The target was the UrcA family protein of Methylomagnum ishizawai.

Target sequence: MTPPARAALIGALLAFAAAIQAEEGSWEPSTLSPATLDKVRDTLKVYQQCANDETRAHLDDKMDSRQVADLILRNCEDKLNGIKTAFDAEKVPASISERYMRSKRSMAAQQILRVVMAHQAMQSAQAAH

Starting minibinder sequence: QRPLSIEEQIDQHGGAKVMKEQNANNIVQLAEDMLKKKGKKMSKKQKKKVMKIALKTAAEILS

Here is the predicted structure of the unmutated complex.
């Protein structure tokens, strides 16, 4: 245990640093372990595979394309849980893991919408003939 | 020289590559399925061209 004065000073510096880190992106942890990186990569593969399979399964649904994308994202949401688990085990702050997962959902949503909207537009053009 | 961000570490560990490849394969599969429904097949040349476009599109989405 450090002397009381050092502990108080260190505690104050840590509290100040933690407040600054609440702004996210200004605090990056040290290198993640290879096992953690493997888990995240494999989780991303499973998530993307789910999104792709669900897109194909719902491509002909008679729903608004945004509603189709929301359904697909909901159906695949649990596939992202491995990322949160891996980050928590490495003591990555929840705000960083949530931002990372939100980024991946956004990327998936954009891809799903592109495919579903293109398909629905093609179907509409064909039906008009 | 600086430590890599979490996003950079995952991307360098194959995370970006896996997502890009999965998206490109999905686009090729969708194109094949659509032609199959119309009784048509993709030639090797057409499949290669669609794969090239799909990879370019996936890279733009990931960047």
């Amino acid at each position: 245990m450090t002397p009381p004065a050092r502990a108080a000073l260190i505690g104050a510096l840590l509290a100040f640093a933690a407040a600054i880190q609440a702004e996210e992106g200004s605090w990056e942890p040290s290198t993640l372990s290879p096992a953690t990186l493997d888990k995240v990569r494999d989780t991303l593969k499973v998530y993307q595979q789910c999104a792709n399979d669900e897109t194909r399964a719902h491509l002909d649904d008679k729903m608004d394309s945004r509603q189709v994308a929301d359904l697909i994202l909901r159906n695949c949401e649990d596939k992202l849980n491995g990322i949160k688990t891996a980050f928590d085990a490495e003591k990555v702050p929840a705000s960083i893991s949530e931002r990372y997962m939100r980024s991946k959902r956004s990327m998936a949503a954009q891809q799903i919408l592109r495919v579903v909207m293109a398909h629905q537009a093609m179907q509409s053009a064909q039906a008009a003939h | 020289q600086r430590p890599l961000s979490i996003e950079e570490q995952i991307d360098q560990h194959g995370g970006a590559k896996v997502m890009k490849e999965q998206n490109a394969n999905n686009i090729v599969q969708l194109a094949e399925d659509m032609l199959k429904k119309k009784g048509k097949k993709m030639s090797k040349k057409q499949k290669k061209k669609v794969m090239k476009i799909a990879l370019k599109t996936a890279a733009e989405i990931l960047s």

Nothing was measured in a laboratory: every structure and effect described here was a computed prediction.

## Mutant 1: I61Q

With I61Q, predicted affinity for the target stayed about the same. In binder helix 3, I61 had rested against target Q111, whereas glutamine lay against target R114. The position apparently tolerated a polar side chain, and the starting design remained the running best.

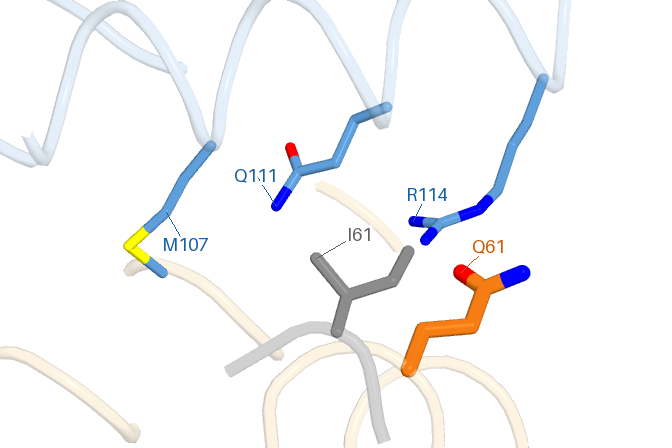
I61Q near target M107, Q111 and R114, with the old side chain gray, the new one orange and target residues blue. Only one of the repeated predictions is pictured each time, with dashes for its possible hydrogen bonds; some don't hold up in repeat predictions, and the text doesn't count them.

## Mutant 2: I6W/N26S

Predicted affinity after I6W/N26S was reduced. In binder helix 1, I6 had nestled against target L32, F87 and V92, while N26 in helix 2 had touched target N52 and hydrogen-bonded to R56. Tryptophan may have crowded the hydrophobic patch, or serine may have been too short. The mutant had no reliable bound structure to distinguish these possibilities, and it was discarded.

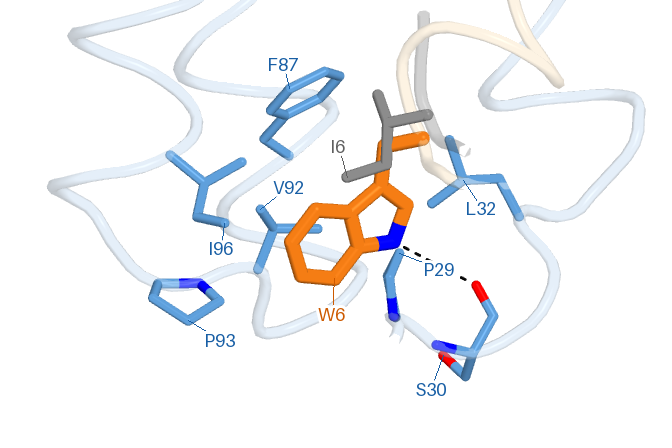
I6W among target L32, F87, V92 and I96.

## Mutant 3: H13Y/G14I/Q22V/K37R

The H13Y/G14I/Q22V/K37R mutant was classified computationally as affinity-reducing. Binder H13 had hydrogen-bonded to target D38, and loop residue G14 had grazed target R41. In helix 2, Q22 had lain against target K45 and Q48, and K37 had formed a salt bridge with target D60. The new complex could not be modelled reliably, so no single substitution could be blamed, and none was kept.

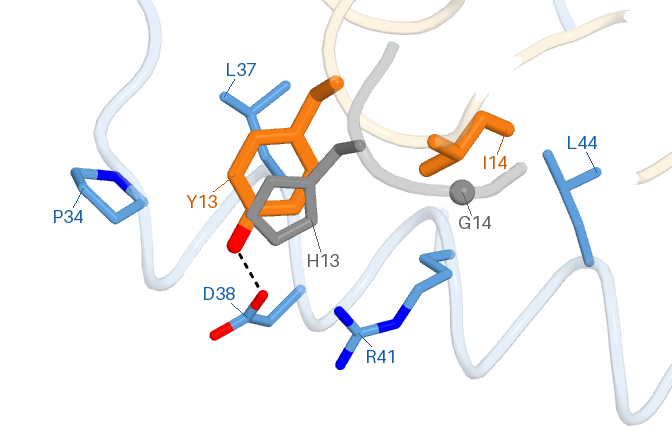
H13Y and G14I near target L37, D38 and R41.

## Mutant 4: S5A/E7N/K37M/I61V

Calculations indicated that S5A/E7N/K37M/I61V disfavored complex formation. Binder S5 had only brushed target E28, while E7 and I61 had contacted target Y100 and Q111, respectively. Uncharged methionine could not preserve the salt bridge from K37 to target D60, but with the mutant's placement uncertain, that was only one possible cause. The running best stood.

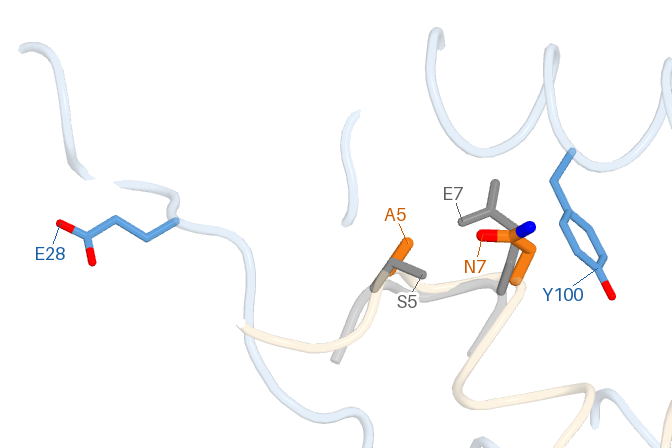
E7N and S5A with target Y100 and E28.

## Mutant 5: Q22S

Q22S merited a look because it improved predicted binding. Serine gave up the contact with target K45, but retained the contact with Q48 and the backbone hydrogen bond to N52. It also added a hydrogen bond to N52, suggesting that a short hydroxyl side chain suited this polar spot. The mutant became the running best.

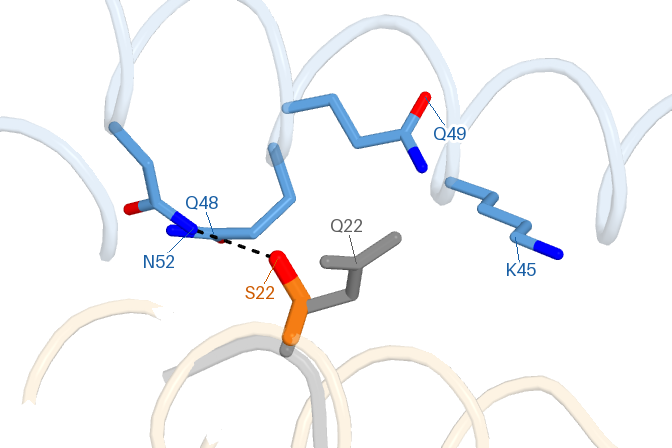
Q22S beside target K45, Q48, Q49 and N52.

## Mutant 6: H13A

With H13A, affinity was expected to decrease. Histidine in binder helix 1 had leaned on target L37 and D38 and hydrogen-bonded to D38. Alanine still touched L37 and made a backbone hydrogen bond to target R41, while binder N23 gained contact with target Q111. These gains apparently did not replace the interaction with D38, and histidine was retained.

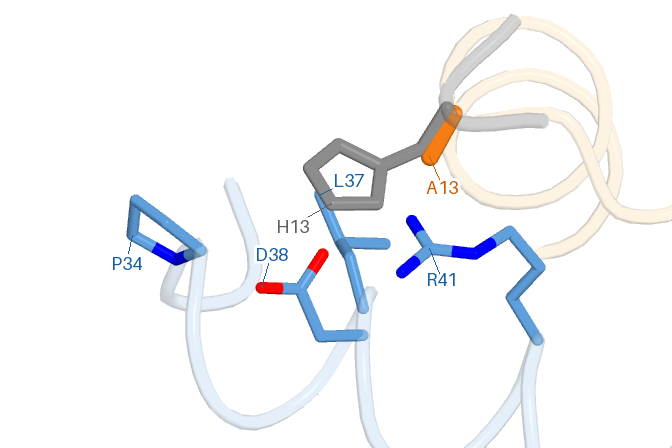
H13A beside target L37, D38 and R41.

## Mutant 7: Q9A/G14I/M34L/L62D

Modelled affinity after Q9A/G14I/M34L/L62D was greatly reduced. Binder Q9 had hydrogen-bonded to the backbone of target S30 and L32, which an alanine side chain cannot do. M34 had contacted target M122, whereas G14 and L62 had been marginal to the interface. Losing the glutamine was a plausible cause, but it was not isolated and no dependable complex emerged. The mutant was dropped.

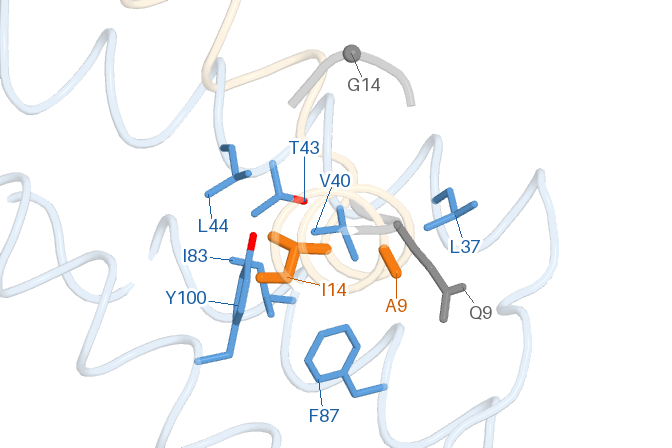
Q9A and G14I, shown with target L37, V40, L44, F87 and Y100.

## Mutant 8: H13I

The prediction classed H13I as affinity-reducing. The mutant's binding position was unresolved, but isoleucine, like alanine, had no side-chain donor for target D38. Both results suggested that hydrophobic contact with target L37 could not stand in for the histidine's hydrogen bond. H13 stayed.

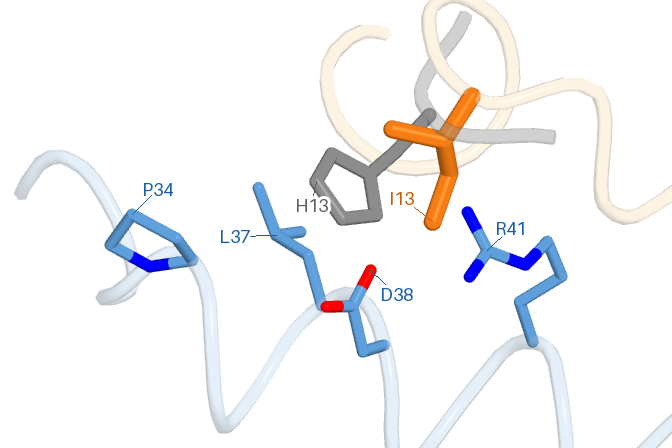
H13I near target P34, L37, D38 and R41.

## Mutant 9: I10V/M34E

Calculations indicated that I10V/M34E favored complex formation. The smaller V10 in binder helix 1 kept target V40 and Y100 but lost F87, while E34 in helix 2 lay against target M122 as methionine had. Elsewhere, binder I6 gained contact with target I96 and Y100, and binder N26 hydrogen-bonded to target N52. Helix 1 may have settled more snugly, although neither substitution was tested alone. Both entered the running best.

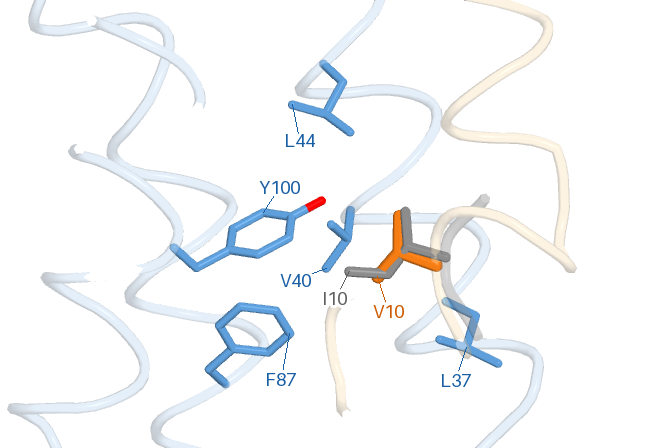
I10V among target V40, F87 and Y100.

## Mutant 10: P3V

P3V was instructive in that it left predicted binding essentially unchanged. In the binder's N-terminal loop, proline had skimmed target P29, and valine skimmed S30 instead. Neither made substantial contact, and the running best was unaltered.

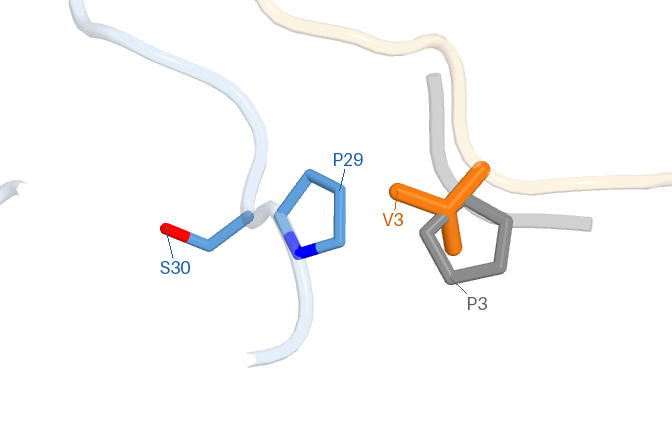
P3V near target P29 and S30.

## Mutant 11: P3L

With P3L, affinity was expected to stay put. The longer leucine reached both target P29 and S30, but only glancingly. Together with the valine result, this suggested that the position was too peripheral to reward a larger hydrophobic side chain. Proline was kept.

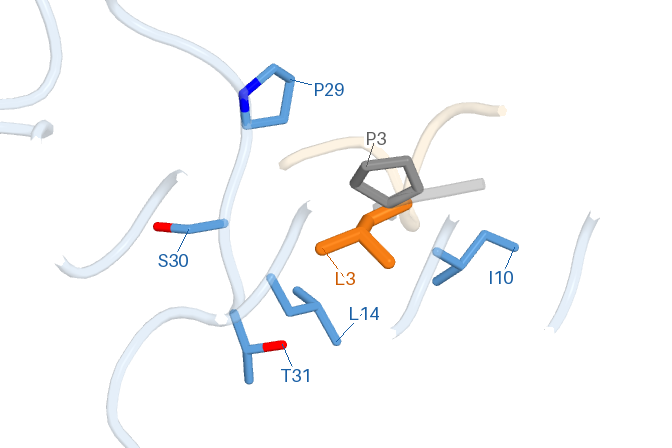
P3L with target P29, S30 and T31.

## Mutant 12: Q9I

Computed affinity after Q9I was sharply reduced. Glutamine had rested on target T31 and hydrogen-bonded to the backbone of S30 and L32. Isoleucine could not supply those bonds, and the mutant had no trustworthy bound structure. This single substitution implied that Q9 anchored binder helix 1 to the target loop, consistent with the earlier mutant containing Q9A. It was rejected.

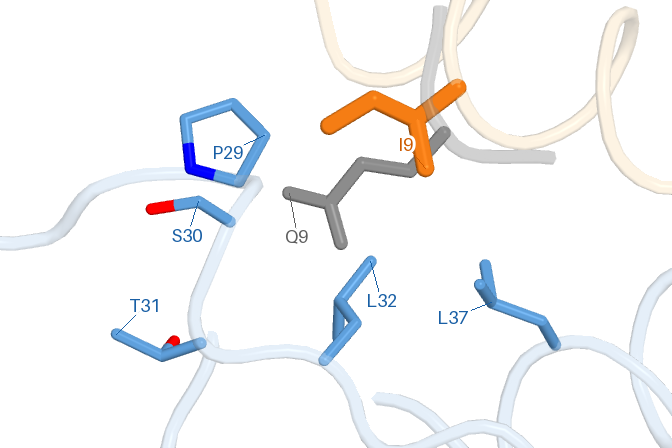
Q9I beside target S30, T31 and L32.

## Mutant 13: Q29S

The Q29S mutant was classified computationally as affinity-enhancing. Glutamine in binder helix 2 had merely lain against target R56, whereas serine hydrogen-bonded to it. Binder I27 and L30 also gained contact with target V115 and L59, respectively, although binder N26 lost its hydrogen bond to target N52. The shorter side chain may have let the helix seat better. This became the running best.

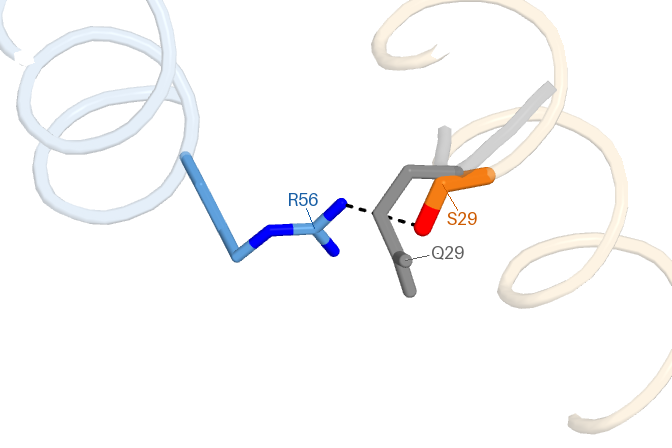
Q29S beside target R56.

## Mutant 14: I6R

Calculations indicated that I6R strongly disfavored complex formation. Isoleucine had been enclosed by target W27, L32, F87, V92 and I96. No reliable arrangement was found with arginine, probably because a long, charged side chain is costly to bury among nonpolar groups. Its bulk may also have mattered, as suspected for tryptophan. I6 was retained.

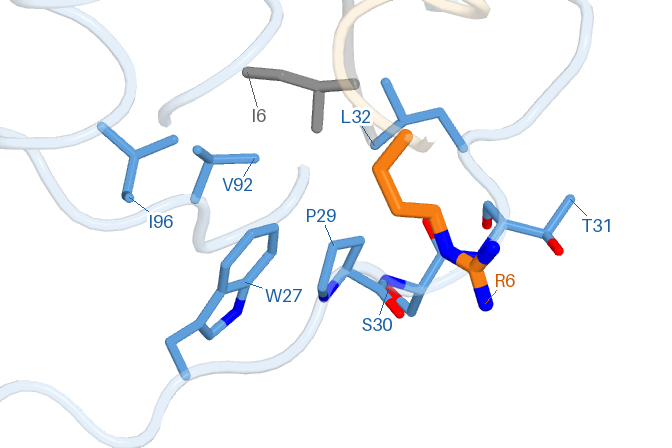
I6R with target W27, L32, V92 and I96.

## Mutant 15: N23A

N23A deserved attention because it improved predicted binding. In binder helix 2, both side chains touched target Q111, so the contacts did not explain the gain. Alanine's greater helix propensity may have helped, particularly as the asparagine no longer made its original hydrogen bond to target Q48. The substitution joined the running best.

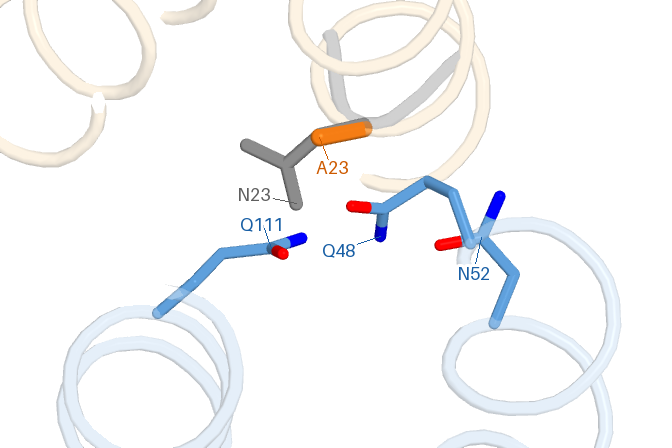
N23A near target Q48, N52 and Q111.

## Mutant 16: N26L/I27M/L30I/K38N

With N26L/I27M/L30I/K38N, affinity was expected to increase greatly. All four sites lay in binder helix 2. N26 had touched only target N52, but leucine also reached T55, R56 and V115. Methionine at 27 extended beyond target V115 to A118 and M122. I30 kept target L59 while releasing R56, and N38 hydrogen-bonded to target Q126, which lysine had scarcely reached.

Binder M19 additionally gained target Y47, Q48 and K104, although binder E34 lost target M122 and binder I61 lost target M107 and Q110. Broader hydrophobic packing probably contributed, but credit belonged to the set, which became the running best.

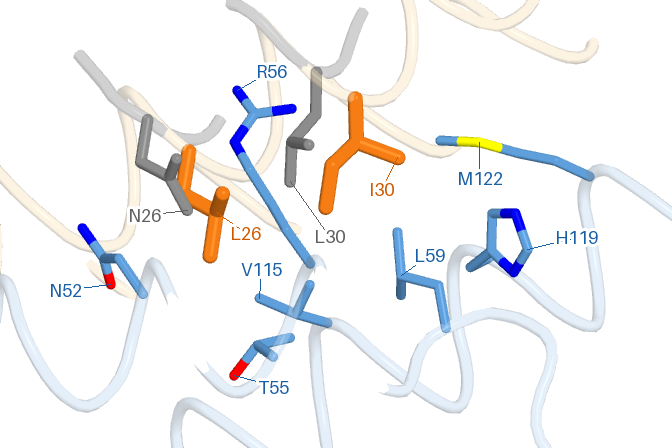
N26L and L30I among target N52, T55, R56, L59 and V115.

## Mutant 17: S22R/L26I

Predicted affinity after S22R/L26I was greatly reduced. Arginine gained a hydrogen bond to target Q49, but kept only the backbone bond to N52 and brought positive charge close to target K45. The β-branched I26 lost target T55 and V115. Binder M19 also lost its recent gains, despite new contacts from binder E34 and I61. Charge repulsion, poorer packing or both could have been responsible, and neither substitution was kept.

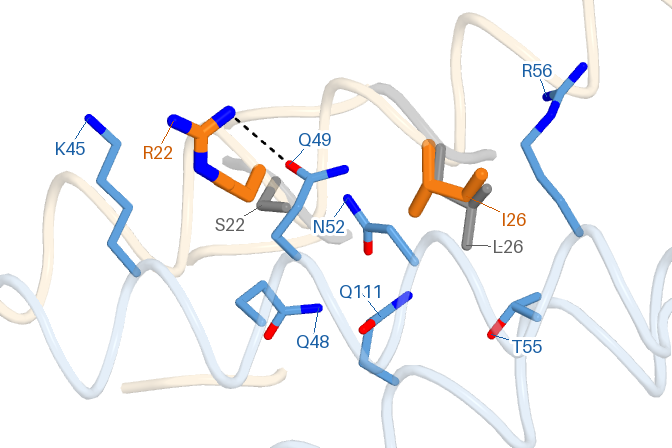
S22R and L26I near target K45, Q49, N52, T55 and R56.

## The final design

Mutant 16 was the best overall, with a confidently modelled interface and far better predicted binding than the start. It carried I10V/Q22S/N23A/N26L/I27M/Q29S/L30I/M34E/K38N.

Final sequence: QRPLSIEEQVDQHGGAKVMKESAANLMVSIAEDELKKNGKKMSKKQKKKVMKIALKTAAEILS

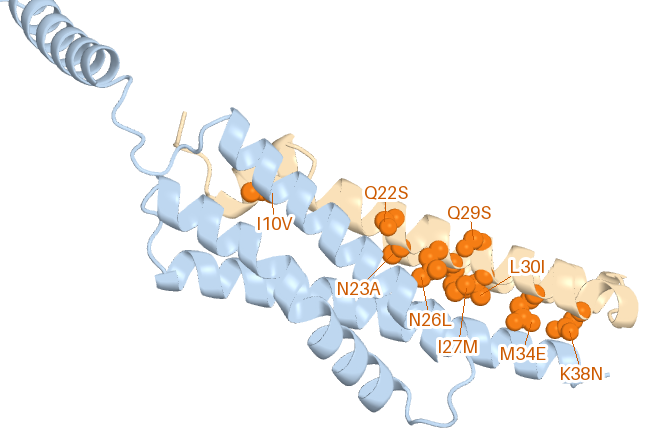
The final complex, with the target pale blue, the binder pale orange and the substituted side chains as orange spheres.

## What the predictions favored

In binder helix 1, the predictions favored aliphatic I6 against target L32, F87 and I96, with V10 against target V40 and Y100. They also favored two polar anchors: Q9 for the target backbone at S30 and L32, and H13 for target D38.

In helix 2, they favored small side chains at 22, 23 and 29, with the serines hydrogen-bonding to target N52 and R56. Binder M19, L26, M27 and I30 supplied nonpolar packing across target L44, Y47, T55, L59, V115 and M122, while binder E34 and N38 hydrogen-bonded to target Q126. The last five of these binder residues were introduced only in combinations. Helix 3 added contacts around target R114, A118 and M122 that went largely untested, and binder positions 3 and 61 offered no gain from the single substitutions tried.

The predictions argued against arginine at binder position 6 and nonpolar replacements for Q9 or H13. Less certainly, because these substitutions came with others, they discouraged tryptophan at 6, positive charge at 22 beside target K45, and isoleucine in place of L26.